Engineer: What is the target, and how does the starting design sit on it?

Analyst: The target is transcription initiation factor IIB from candidate division MSBL1, possibly one domain of it. Everything here, structures and outcomes alike, is computed; nothing has been measured.

Target sequence: MKKYIIVSKLICQCTRYVARFGSELNISGEAKVKAMNIIRKAQEEKLTSGKSPPGTAAGAIYIAALKCGERRTQREIAKVADITEVTVRNRYQELVEELDEEIEV

Starting binder sequence: SPEEAERLDQFKILVAMIKQKAKGDALAMKYIRTVEDIINNYGYPEMRAKLEEVEREIEALAEENLESEFLKELRFVLRDFLNQ

Backbone model:
């Protein structure tokens, strides 16, 4: 039986942050959906336990926006999410490394 | 309001996530497209009423054992949105 994609409280919480931060960053709906697919994959791999939803959302947004050609800087994302640039960098690096996502610098 | 716009955006994102996975399920896709048409063509009073009708239709399918997993997820997201 397939696992539900939207059942978890974490997915709902992260989606609100992705909606909020994404709108403030003026990224597309496509980028927001891609960010949520990254978060869902992270949850399936149990990479989100003990991590804050805003930090997870920020890291996923960085990757997703970059992949959609809508890059936002880590500083811009940190400001919107009210977290440090270090936190944004750590979160997206964890997602890239553990989920085998490619990022071009 | 800002909160209502954010909730609607959240709802749209969740529906799009279901749509990506449901493409092989014709019945689920019918309801997903109906939801998309409603949110694109109606304002809040009418939009809510029409989405409530969709939720009831899916619930009726569930009572007849015709509700796929994707329809279950769509109904969950609909209920979450409609209940605030």
């Amino acid at each position: 039986m397939k696992k539900y994609i939207i059942v978890s409280k974490l997915i709902c919480q992260c989606t609100r942050y992705v909606a909020r931060f994404g709108s403030e960053l003026n990224i597309s709906g496509e980028a927001k959906v891609k960010a949520m697919n990254i978060i869902r994959k992270a949850q399936e791999e149990k990479l989100t336990s003990g991590k804050s939803p805003p930090g997870t959302a920020a890291g996923a947004i960085y990757i997703a926006a970059l992949k959609c050609g809508e890059r936002r800087t880590q500083r811009e994302i940190a400001k919107v999410a009210d977290i440090t640039e270090v936190t944004v960098r750590n979160r997206y690096q964890e997602l890239v490394e553990e989920l085998d996502e490619e990022i071009e610098v | 309001s800002p909160e209502e716009a954010e909730r609607l955006d959240q709802f749209k994102i969740l529906v799009a996530m279901i749509k990506q996975k449901a493409k092989g399920d014709a019945l689920a896709m019918k309801y997903i497209r109906t939801v998309e048409d409603i949110i694109n063509n109606y304002g809040y009073p009418e939009m809510r009423a029409k989405l409530e009708e969709v939720e009831r239709e899916i619930e009726a399918l569930a009572e007849e054992n015709l509700e796929s997993e994707f329809l279950k997820e769509l109904r969950f997201v609909l209920r979450d949105f409609l209940n605030q």

Analyst: The binder is an 84-residue helical minibinder. In the model, its helix 1 lies along target helices: Asp9 bonds Ser23 and pairs with Lys32, Glu6 pairs with Arg16 and Arg20, and Ile13 sits among Thr15, Ala19, Lys32, Val33 and Met36. Helix 4 meets the target's loop, where the Glu73 side chain hydrogen-bonds the backbone of Ile5 and Ile6. This design is the first baseline.

Engineer: Take Val77 to Ala, on helix 4, where the valine rests against target Ile6. Does this mutant retain less affinity for the target than the baseline?

Analyst: No, it is predicted to retain about the same, so the baseline stays. Ala77 only grazes target Val7. The valine's contact was small, so trimming it probably costs little.

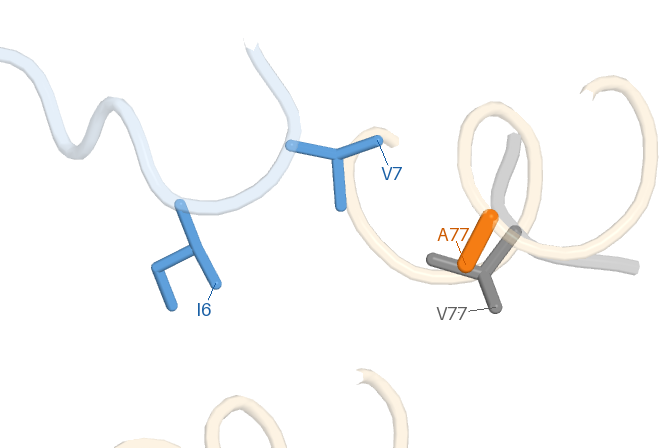
Close-up of Val77 to Ala, with the old side chain in gray, the new one in orange, and target Ile6 and Val7 in blue. The close-ups each come from a single predicted structure, whose polar contacts are dashed; the text counts only contacts that most of the models share.

Engineer: Next, a triple mutant: Asp9 to Val, Gln10 to Met and Phe70 to Met. Asp9 touches Ala19, Ser23 and Lys32; Gln10 bonds the backbone of Cys12 and lies on Thr15 and Arg16; Phe70 has no steady contact. Would you expect this to loosen the binder's hold?

Analyst: Yes, the predicted hold loosens greatly, and the baseline stays. The model gives no reliable arrangement, so there are no new contacts to read. Losing the charge facing Lys32 is a likely factor, but the three changes can't be separated.

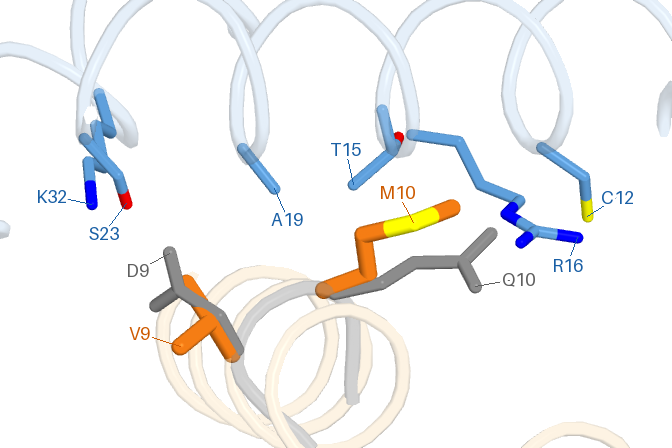
Gln10 to Met and Asp9 to Val, laid onto the earlier design's pose, with target Cys12, Thr15, Arg16, Ala19, Ser23 and Lys32.

Engineer: Now Leu14 to Ser, Ile18 to Phe and Glu69 to Asp. Leu14 covers target Ile6 and Thr15, Ile18 covers Ile6, and Glu69 just brushes Met1 and Tyr4. Is binding worse or better?

Analyst: Much worse, by prediction; the baseline is kept. Again the model can't place the binder dependably. Ser14 is small and polar where a greasy residue met Ile6, which may contribute, though nothing isolates it.

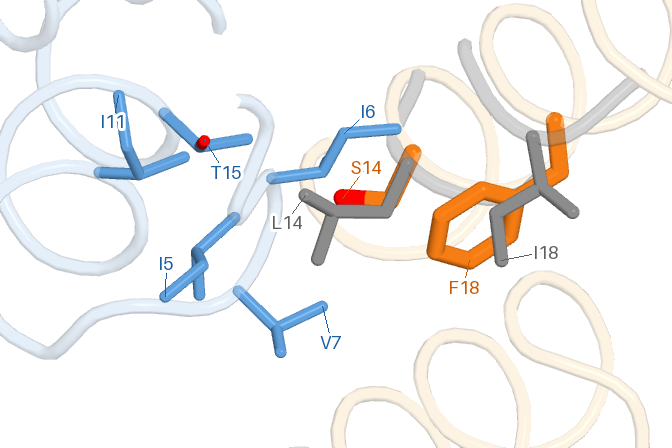
Close-up of Ile18 to Phe and Leu14 to Ser, with target Ile5, Ile6, Val7, Ile11 and Thr15.

Engineer: Consider Lys21 to Gln alone, on helix 1. The lysine lies against target Ile5, with its positive charge near Arg40. Does this mutant bind less or more avidly than the baseline?

Analyst: More avidly, according to the prediction, so Gln21 joins the baseline. It rests on Ile6, while Ile18 and Val77 now reach Val7 and Glu73 also bonds that residue's backbone. Removing a positive charge near Arg40 probably eases a repulsion.

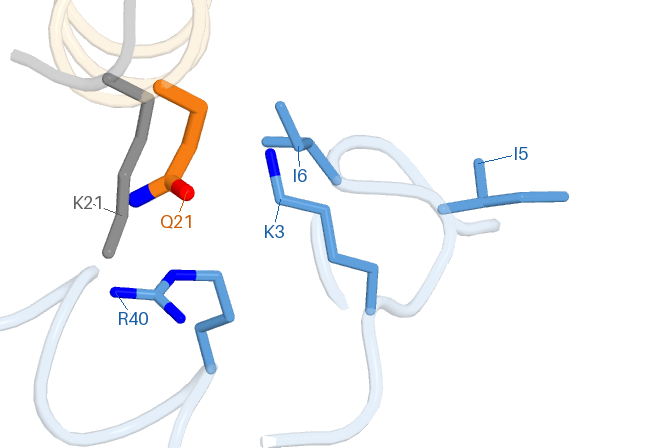
Close-up of Lys21 to Gln, with target Lys3, Ile5, Ile6 and Arg40.

Engineer: With Gln21 in place, try Gln10 to Leu. Gln10 still bonds the Cys12 backbone and touches Thr15 and Arg16. Does the substitution leave the binder with less affinity?

Analyst: Yes, far less in the prediction; the baseline stands. Leu10 touches Thr15, Arg16 and Met36, but the whole pose shifts. Asp9 loses Ala19, and Ile13 and Leu14 lose Thr15. Those losses probably outweigh the added greasy contact.

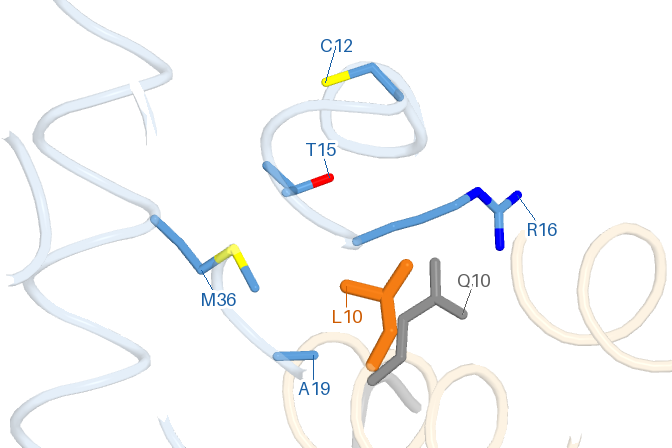
Close-up of Gln10 to Leu, with target Cys12, Thr15, Arg16, Ala19 and Met36.

Engineer: Val77 to Ala again, now that the valine sits on target Val7. Would you expect it to loosen the hold?

Analyst: No, the hold is predicted to be essentially unchanged, and the baseline stays. Ala77 keeps only a light touch on Val7. As before, this edge contact seems to matter little.

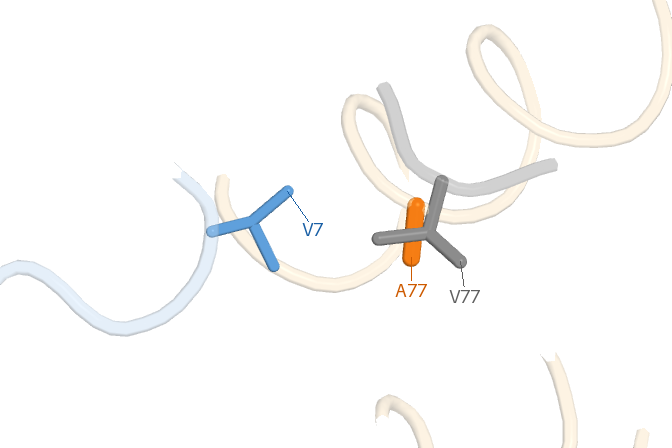
Close-up of Val77 to Ala in the Gln21 background, with target Val7.

Engineer: Another triple: Gln10 to Glu, Gln21 back to Lys, and Lys30 to Arg. Gln10 has its Cys12, Thr15 and Arg16 contacts, Gln21 lies on Ile6, and Lys30 touches nothing steadily. Is binding worse or better?

Analyst: Worse, as modelled, and the baseline is retained. Glu10 gains a salt bridge with Arg16, but Lys21 again brings like charge near Arg40. That repulsion may outweigh the gain, though the mutant doesn't separate them.

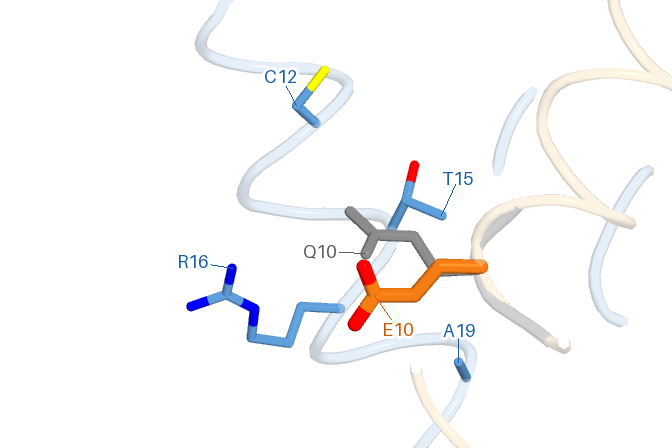
Close-up of Gln10 to Glu, with target Cys12, Thr15, Arg16 and Ala19.

Engineer: Then Glu6 to Tyr, Leu14 to Tyr and Val77 to Phe. Glu6 pairs with Arg20, Leu14 covers Val7 and Thr15, and Val77 sits on Val7. Is this one less or more avid?

Analyst: Much less avid, the prediction says; the baseline holds. Tyr6 touches Arg20 and Ser23 and bonds Glu24, Tyr14 keeps Thr15, and Phe77 moves to Ile5. Ile13 loses Val33, and Met17 loses Arg40. The missing charge opposite Arg20 likely hurts, among three bulky changes.

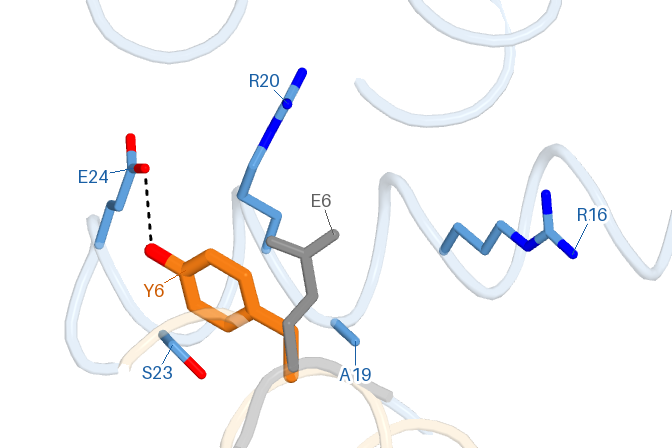
Close-up of Glu6 to Tyr, with target Arg16, Ala19, Arg20, Ser23 and Glu24.

Engineer: Now Arg7 to Trp, Ile13 to Gln and Met17 to Asp. Arg7 sits near like-charged Arg16. Ile13 fills the space among Thr15, Ala19, Lys32, Val33 and Met36, and Met17 meets Ile6, Ile11, Met36 and Arg40. Does the mutant retain less affinity?

Analyst: Yes, far less is predicted, and the baseline stays. No trustworthy pose emerges. Putting polar Gln13 and charged Asp17 against a largely greasy surface is the probable trouble, with the shares unknown.

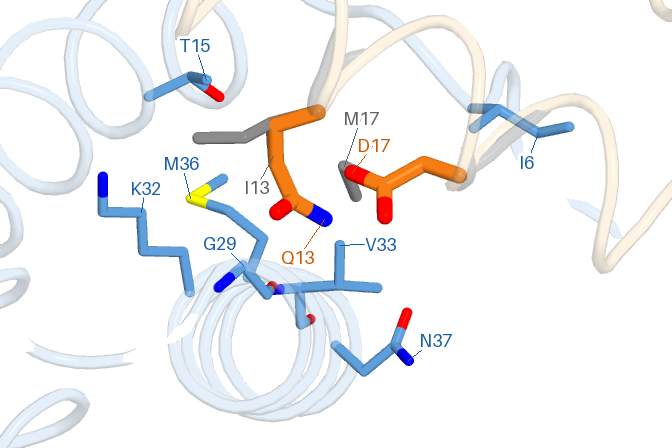
Met17 to Asp and Ile13 to Gln, laid onto the earlier design's pose, with target Ile6, Thr15, Gly29, Lys32, Val33, Met36 and Asn37.

Engineer: Next come Glu6 to Tyr, Asp9 to Asn and Phe76 to Gln. Glu6 pairs with Arg20, Asp9 with Lys32 while also bonding Ser23, and Phe76 covers Val7. Does that loosen the hold?

Analyst: Yes, very markedly in the prediction; the baseline is unchanged. The complex can't be modelled with confidence. Two acids facing basic residues are gone, a plausible cause, but Gln76 changes too.

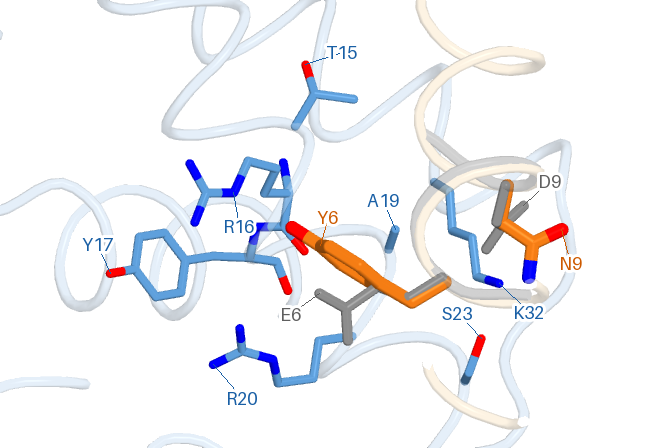
Glu6 to Tyr and Asp9 to Asn, laid onto the earlier design's pose, with target Thr15, Arg16, Tyr17, Ala19, Arg20, Ser23 and Lys32.

Engineer: Asp9 to Gln tests that position by itself. The aspartate touches Ala19, bonds Ser23 and pairs with Lys32. Is binding worse or better?

Analyst: Much worse, by prediction, so Asp9 remains. Gln9 still touches Ala19 and Lys32, but the salt bridge and the Ser23 bond are lost. With nothing else altered, the negative charge looks important here.

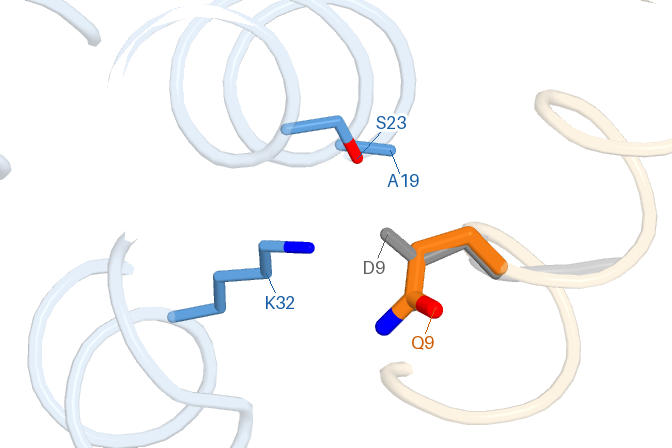
Close-up of Asp9 to Gln, with target Ala19, Ser23 and Lys32.

Engineer: What about Glu6 to Asp, Asp9 to Ser and Gln21 to Phe? The old residues meet Arg20; Ala19, Ser23 and Lys32; and Ile6, respectively. Less avid or more?

Analyst: Far less avid, as predicted; the baseline stays. Asp6 touches Arg20 without a salt bridge, Ser9 only hydrogen-bonds Lys32, and Phe21 covers Ile6 and Arg40. Losing both salt bridges probably outweighs Phe21's added contact.

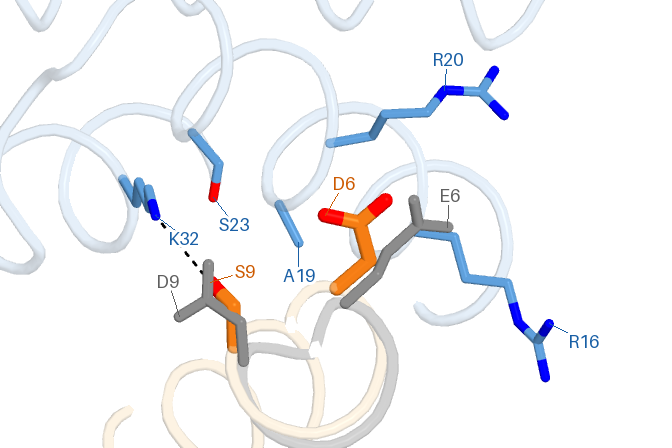
Close-up of Asp9 to Ser and Glu6 to Asp, with target Arg16, Ala19, Arg20, Ser23 and Lys32.

Engineer: Now Phe11 to Leu, Glu73 to Asn and Phe76 to Ile. Phe11 has no steady contact, Glu73 touches Ile5 and Ile6 and bonds the backbone of Ile6 and Val7, and Phe76 covers Val7. Is less affinity retained?

Analyst: No, the predicted affinity is about the same, and the baseline stays. Asn73 bonds the backbone of Ile5 and Val7, and Ile76 still covers Val7. Similar polar and greasy roles survive, which may explain the result.

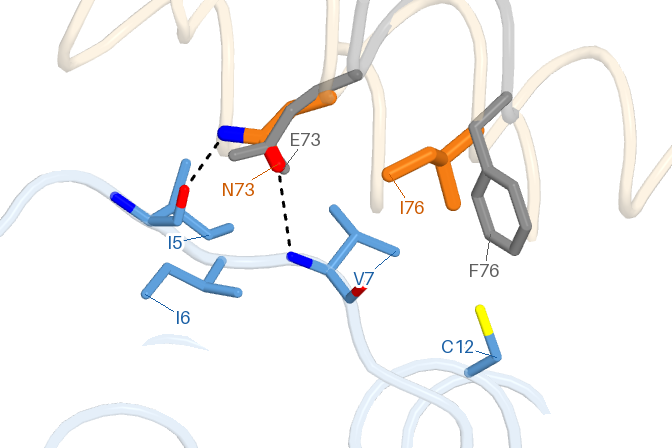
Close-up of Glu73 to Asn and Phe76 to Ile, with target Ile5, Ile6, Val7 and Cys12.

Engineer: Then Asp9 to Glu, Gln10 to Ala and Glu69 to Ile. Asp9 and Gln10 have their usual contacts, and Glu69 has none that is steady. Would this loosen the hold?

Analyst: No, it is predicted to tighten it, and all three substitutions enter the baseline. Glu9 keeps Ala19 and the Lys32 salt bridge but not the Ser23 bond. Ala10 keeps Thr15 and Arg16 without the Cys12 bond, and Ile69 reaches Tyr4. That new greasy contact may help, but the credit can't be divided.

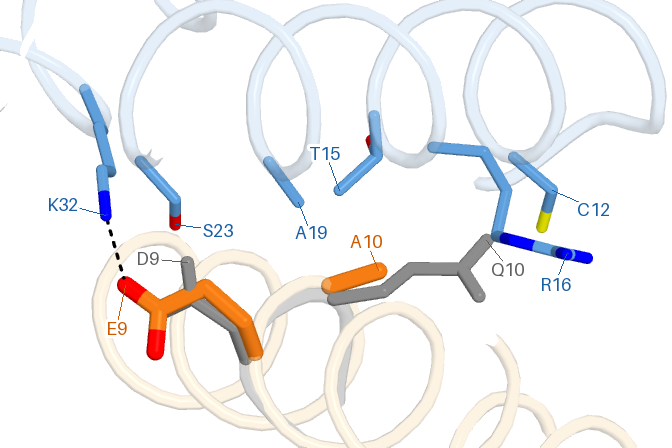
Close-up of Gln10 to Ala and Asp9 to Glu, with target Cys12, Thr15, Arg16, Ala19, Ser23 and Lys32.

Engineer: On that baseline, try Arg7 to Ala, Glu9 to Trp and Phe76 to Tyr. Arg7 lies on like-charged Arg16, Glu9 pairs with Lys32, and Phe76 covers Val7. Better or worse?

Analyst: Much worse in the prediction; the baseline stays. Ala7 has no steady contact, Trp9 spreads over Thr15, Val18, Ala19 and Lys32, and Tyr76 moves to Cys12. Glu6 also loses its salt bridges to Arg16 and Arg20. Lost charge pairing is the likeliest common thread.

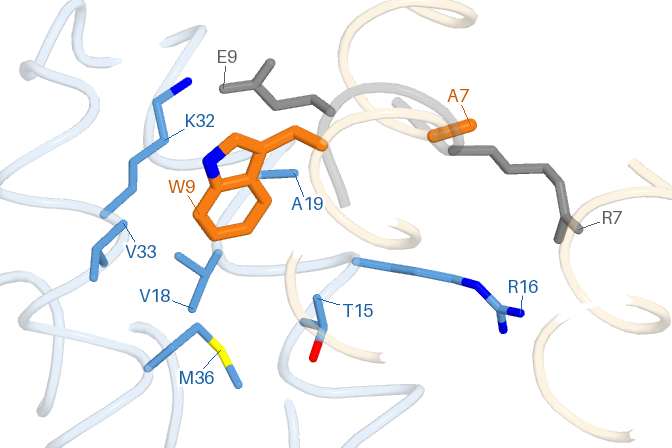
Close-up of Glu9 to Trp and Arg7 to Ala, with target Thr15, Arg16, Val18, Ala19, Lys32, Val33 and Met36.

Engineer: Arg7 to Ala returns, this time with Asn40 to Ala and Phe70 to Asn. Arg7 is still against Arg16; the other two touch nothing steadily. Is it less or more avid?

Analyst: More avid, by prediction, and all three join the baseline. Ala7 only grazes Arg16, Ile69 reaches Ile5, Lys72 reaches Tyr4, and Glu73 adds a bond to the Ile5 backbone. Relieving the clash of positive charges may help, though the other two changes could contribute.

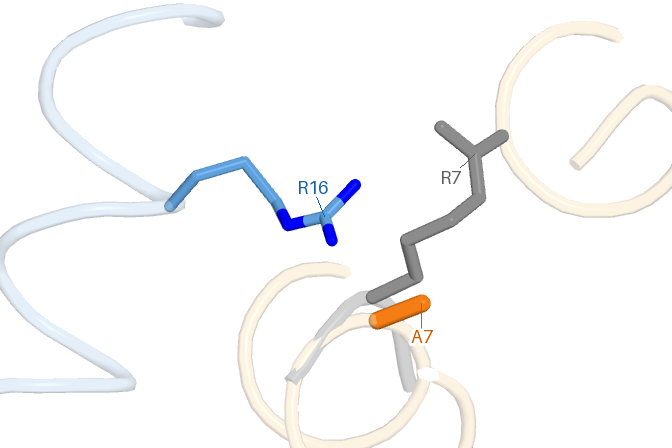
Close-up of Arg7 to Ala, with target Arg16.

Engineer: Now three arginines: Glu6 to Arg, Lys72 to Arg and Glu73 to Arg. Glu6 pairs with Arg16 and Arg20, Lys72 lies on Tyr4, and Glu73 touches Tyr4 through Val7 and bonds the backbone from Ile5 to Val7. Does the mutant retain less affinity?

Analyst: Yes, far less is expected, and the baseline stays. Arg6 has no steady contact, Arg72 scarcely meets Lys3, and Arg73 keeps only Ile6 and Val7. Reversing the charge opposite Arg16 and Arg20 is a probable cause, alongside the lost Glu73 bonds.

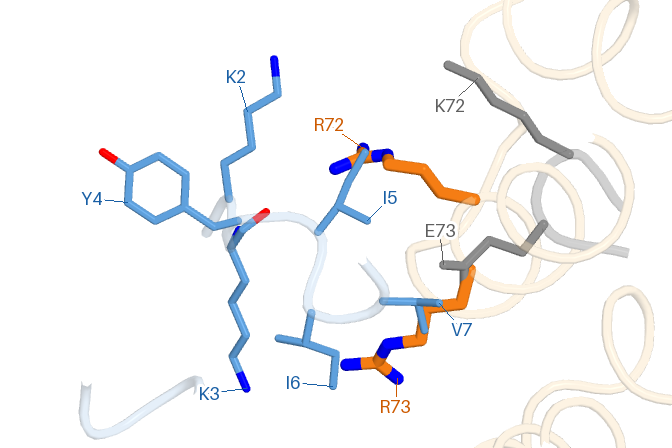
Close-up of Glu73 to Arg and Lys72 to Arg, with target Lys2, Lys3, Tyr4, Ile5, Ile6 and Val7.

Engineer: Next, Glu9 back to Asp, Ala10 to Glu and Phe76 to Ala. Glu9 meets Ala19 and Lys32, Ala10 meets Thr15 and Arg16, and Phe76 covers Tyr4 and Val7. Does the hold loosen?

Analyst: Yes, greatly, in the prediction; the baseline is kept. Asp9 has its salt bridge and regains the Ser23 bond, and Glu10 still touches Thr15 and Arg16. Ala76 barely reaches Val7, so lost greasy cover there may matter, but the contacts don't settle the cause.

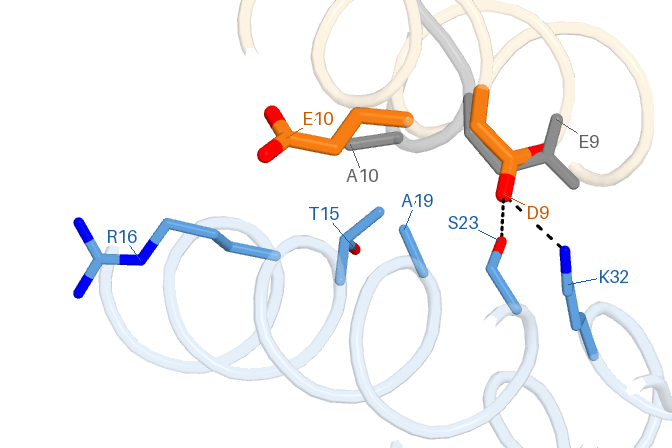
Close-up of Glu9 to Asp and Ala10 to Glu, with target Thr15, Arg16, Ala19, Ser23 and Lys32.

Engineer: And Ile69 to Arg, Glu73 to Val and Phe76 to Ser? Ile69 sits on Ile5, Glu73 spans Tyr4 to Val7 with its backbone bonds, and Phe76 covers Tyr4 and Val7. Worse or better?

Analyst: Worse, as modelled, and the baseline stays. Arg69 shifts to Tyr4, Val73 just brushes Ile5 and Val7, and Ser76 touches nothing steadily. Val73 can't replace the side-chain hydrogen bonds, a likely part of the loss.

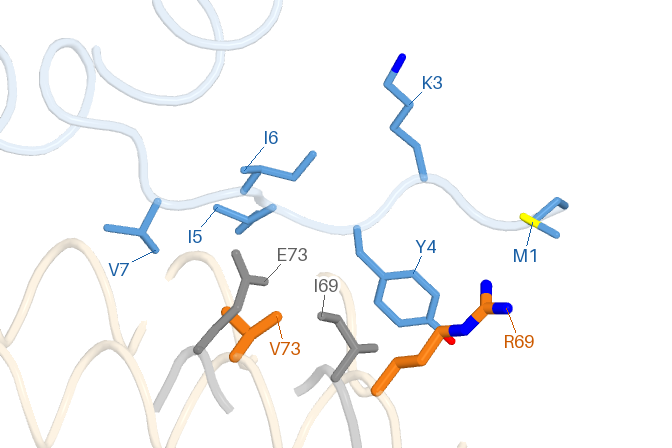
Close-up of Glu73 to Val and Ile69 to Arg, with target Met1, Lys3, Tyr4, Ile5, Ile6 and Val7.

Engineer: So which design is best overall?

Analyst: The current baseline, predicted to bind far better than the start. It carries Lys21 to Gln, then Asp9 to Glu, Gln10 to Ala and Glu69 to Ile, then Arg7 to Ala, Asn40 to Ala and Phe70 to Asn.

Final binder sequence: SPEEAEALEAFKILVAMIKQQAKGDALAMKYIRTVEDIIANYGYPEMRAKLEEVEREIEALAEENLESINLKELRFVLRDFLNQ

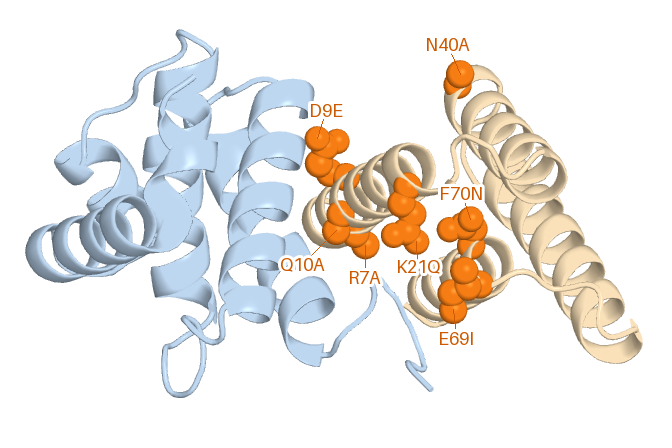
The whole final complex, target in pale blue and binder in pale orange, with side chains that differ from the start as orange spheres.

Engineer: What does this target want from a binder?

Analyst: The predictions favor acids facing its basic helix residues. Position 9 needs a negative charge near Lys32: Gln fails there even alone, while Asp and Glu both appear in baselines. Position 6 favors Glu opposite Arg16 and Arg20; Tyr, Asp and Arg all fare badly, though always in company.

Avoid positive charge near the target's arginines. Gln21 is favored over Lys by a single substitution, and Ala7 is carried in the best design, though never tested alone.

Keep position 10 compact: Leu alone is poor, and Ala sits in the best design. Keep greasy residues at 13, 14 and 17, where the polar or bulkier replacements tried all come in losing combinations.

Against the target's loop, position 73 wants a side chain that can hydrogen-bond the backbone. Glu serves, Asn seems tolerable, and Arg and Val appear only in losing mutants. Position 76 favors greasy Phe, perhaps Ile, and Ile69 looks useful, all with the doubt that combined changes leave. Position 77 tolerates trimming to Ala, so it is a poor place to look for gains by that route.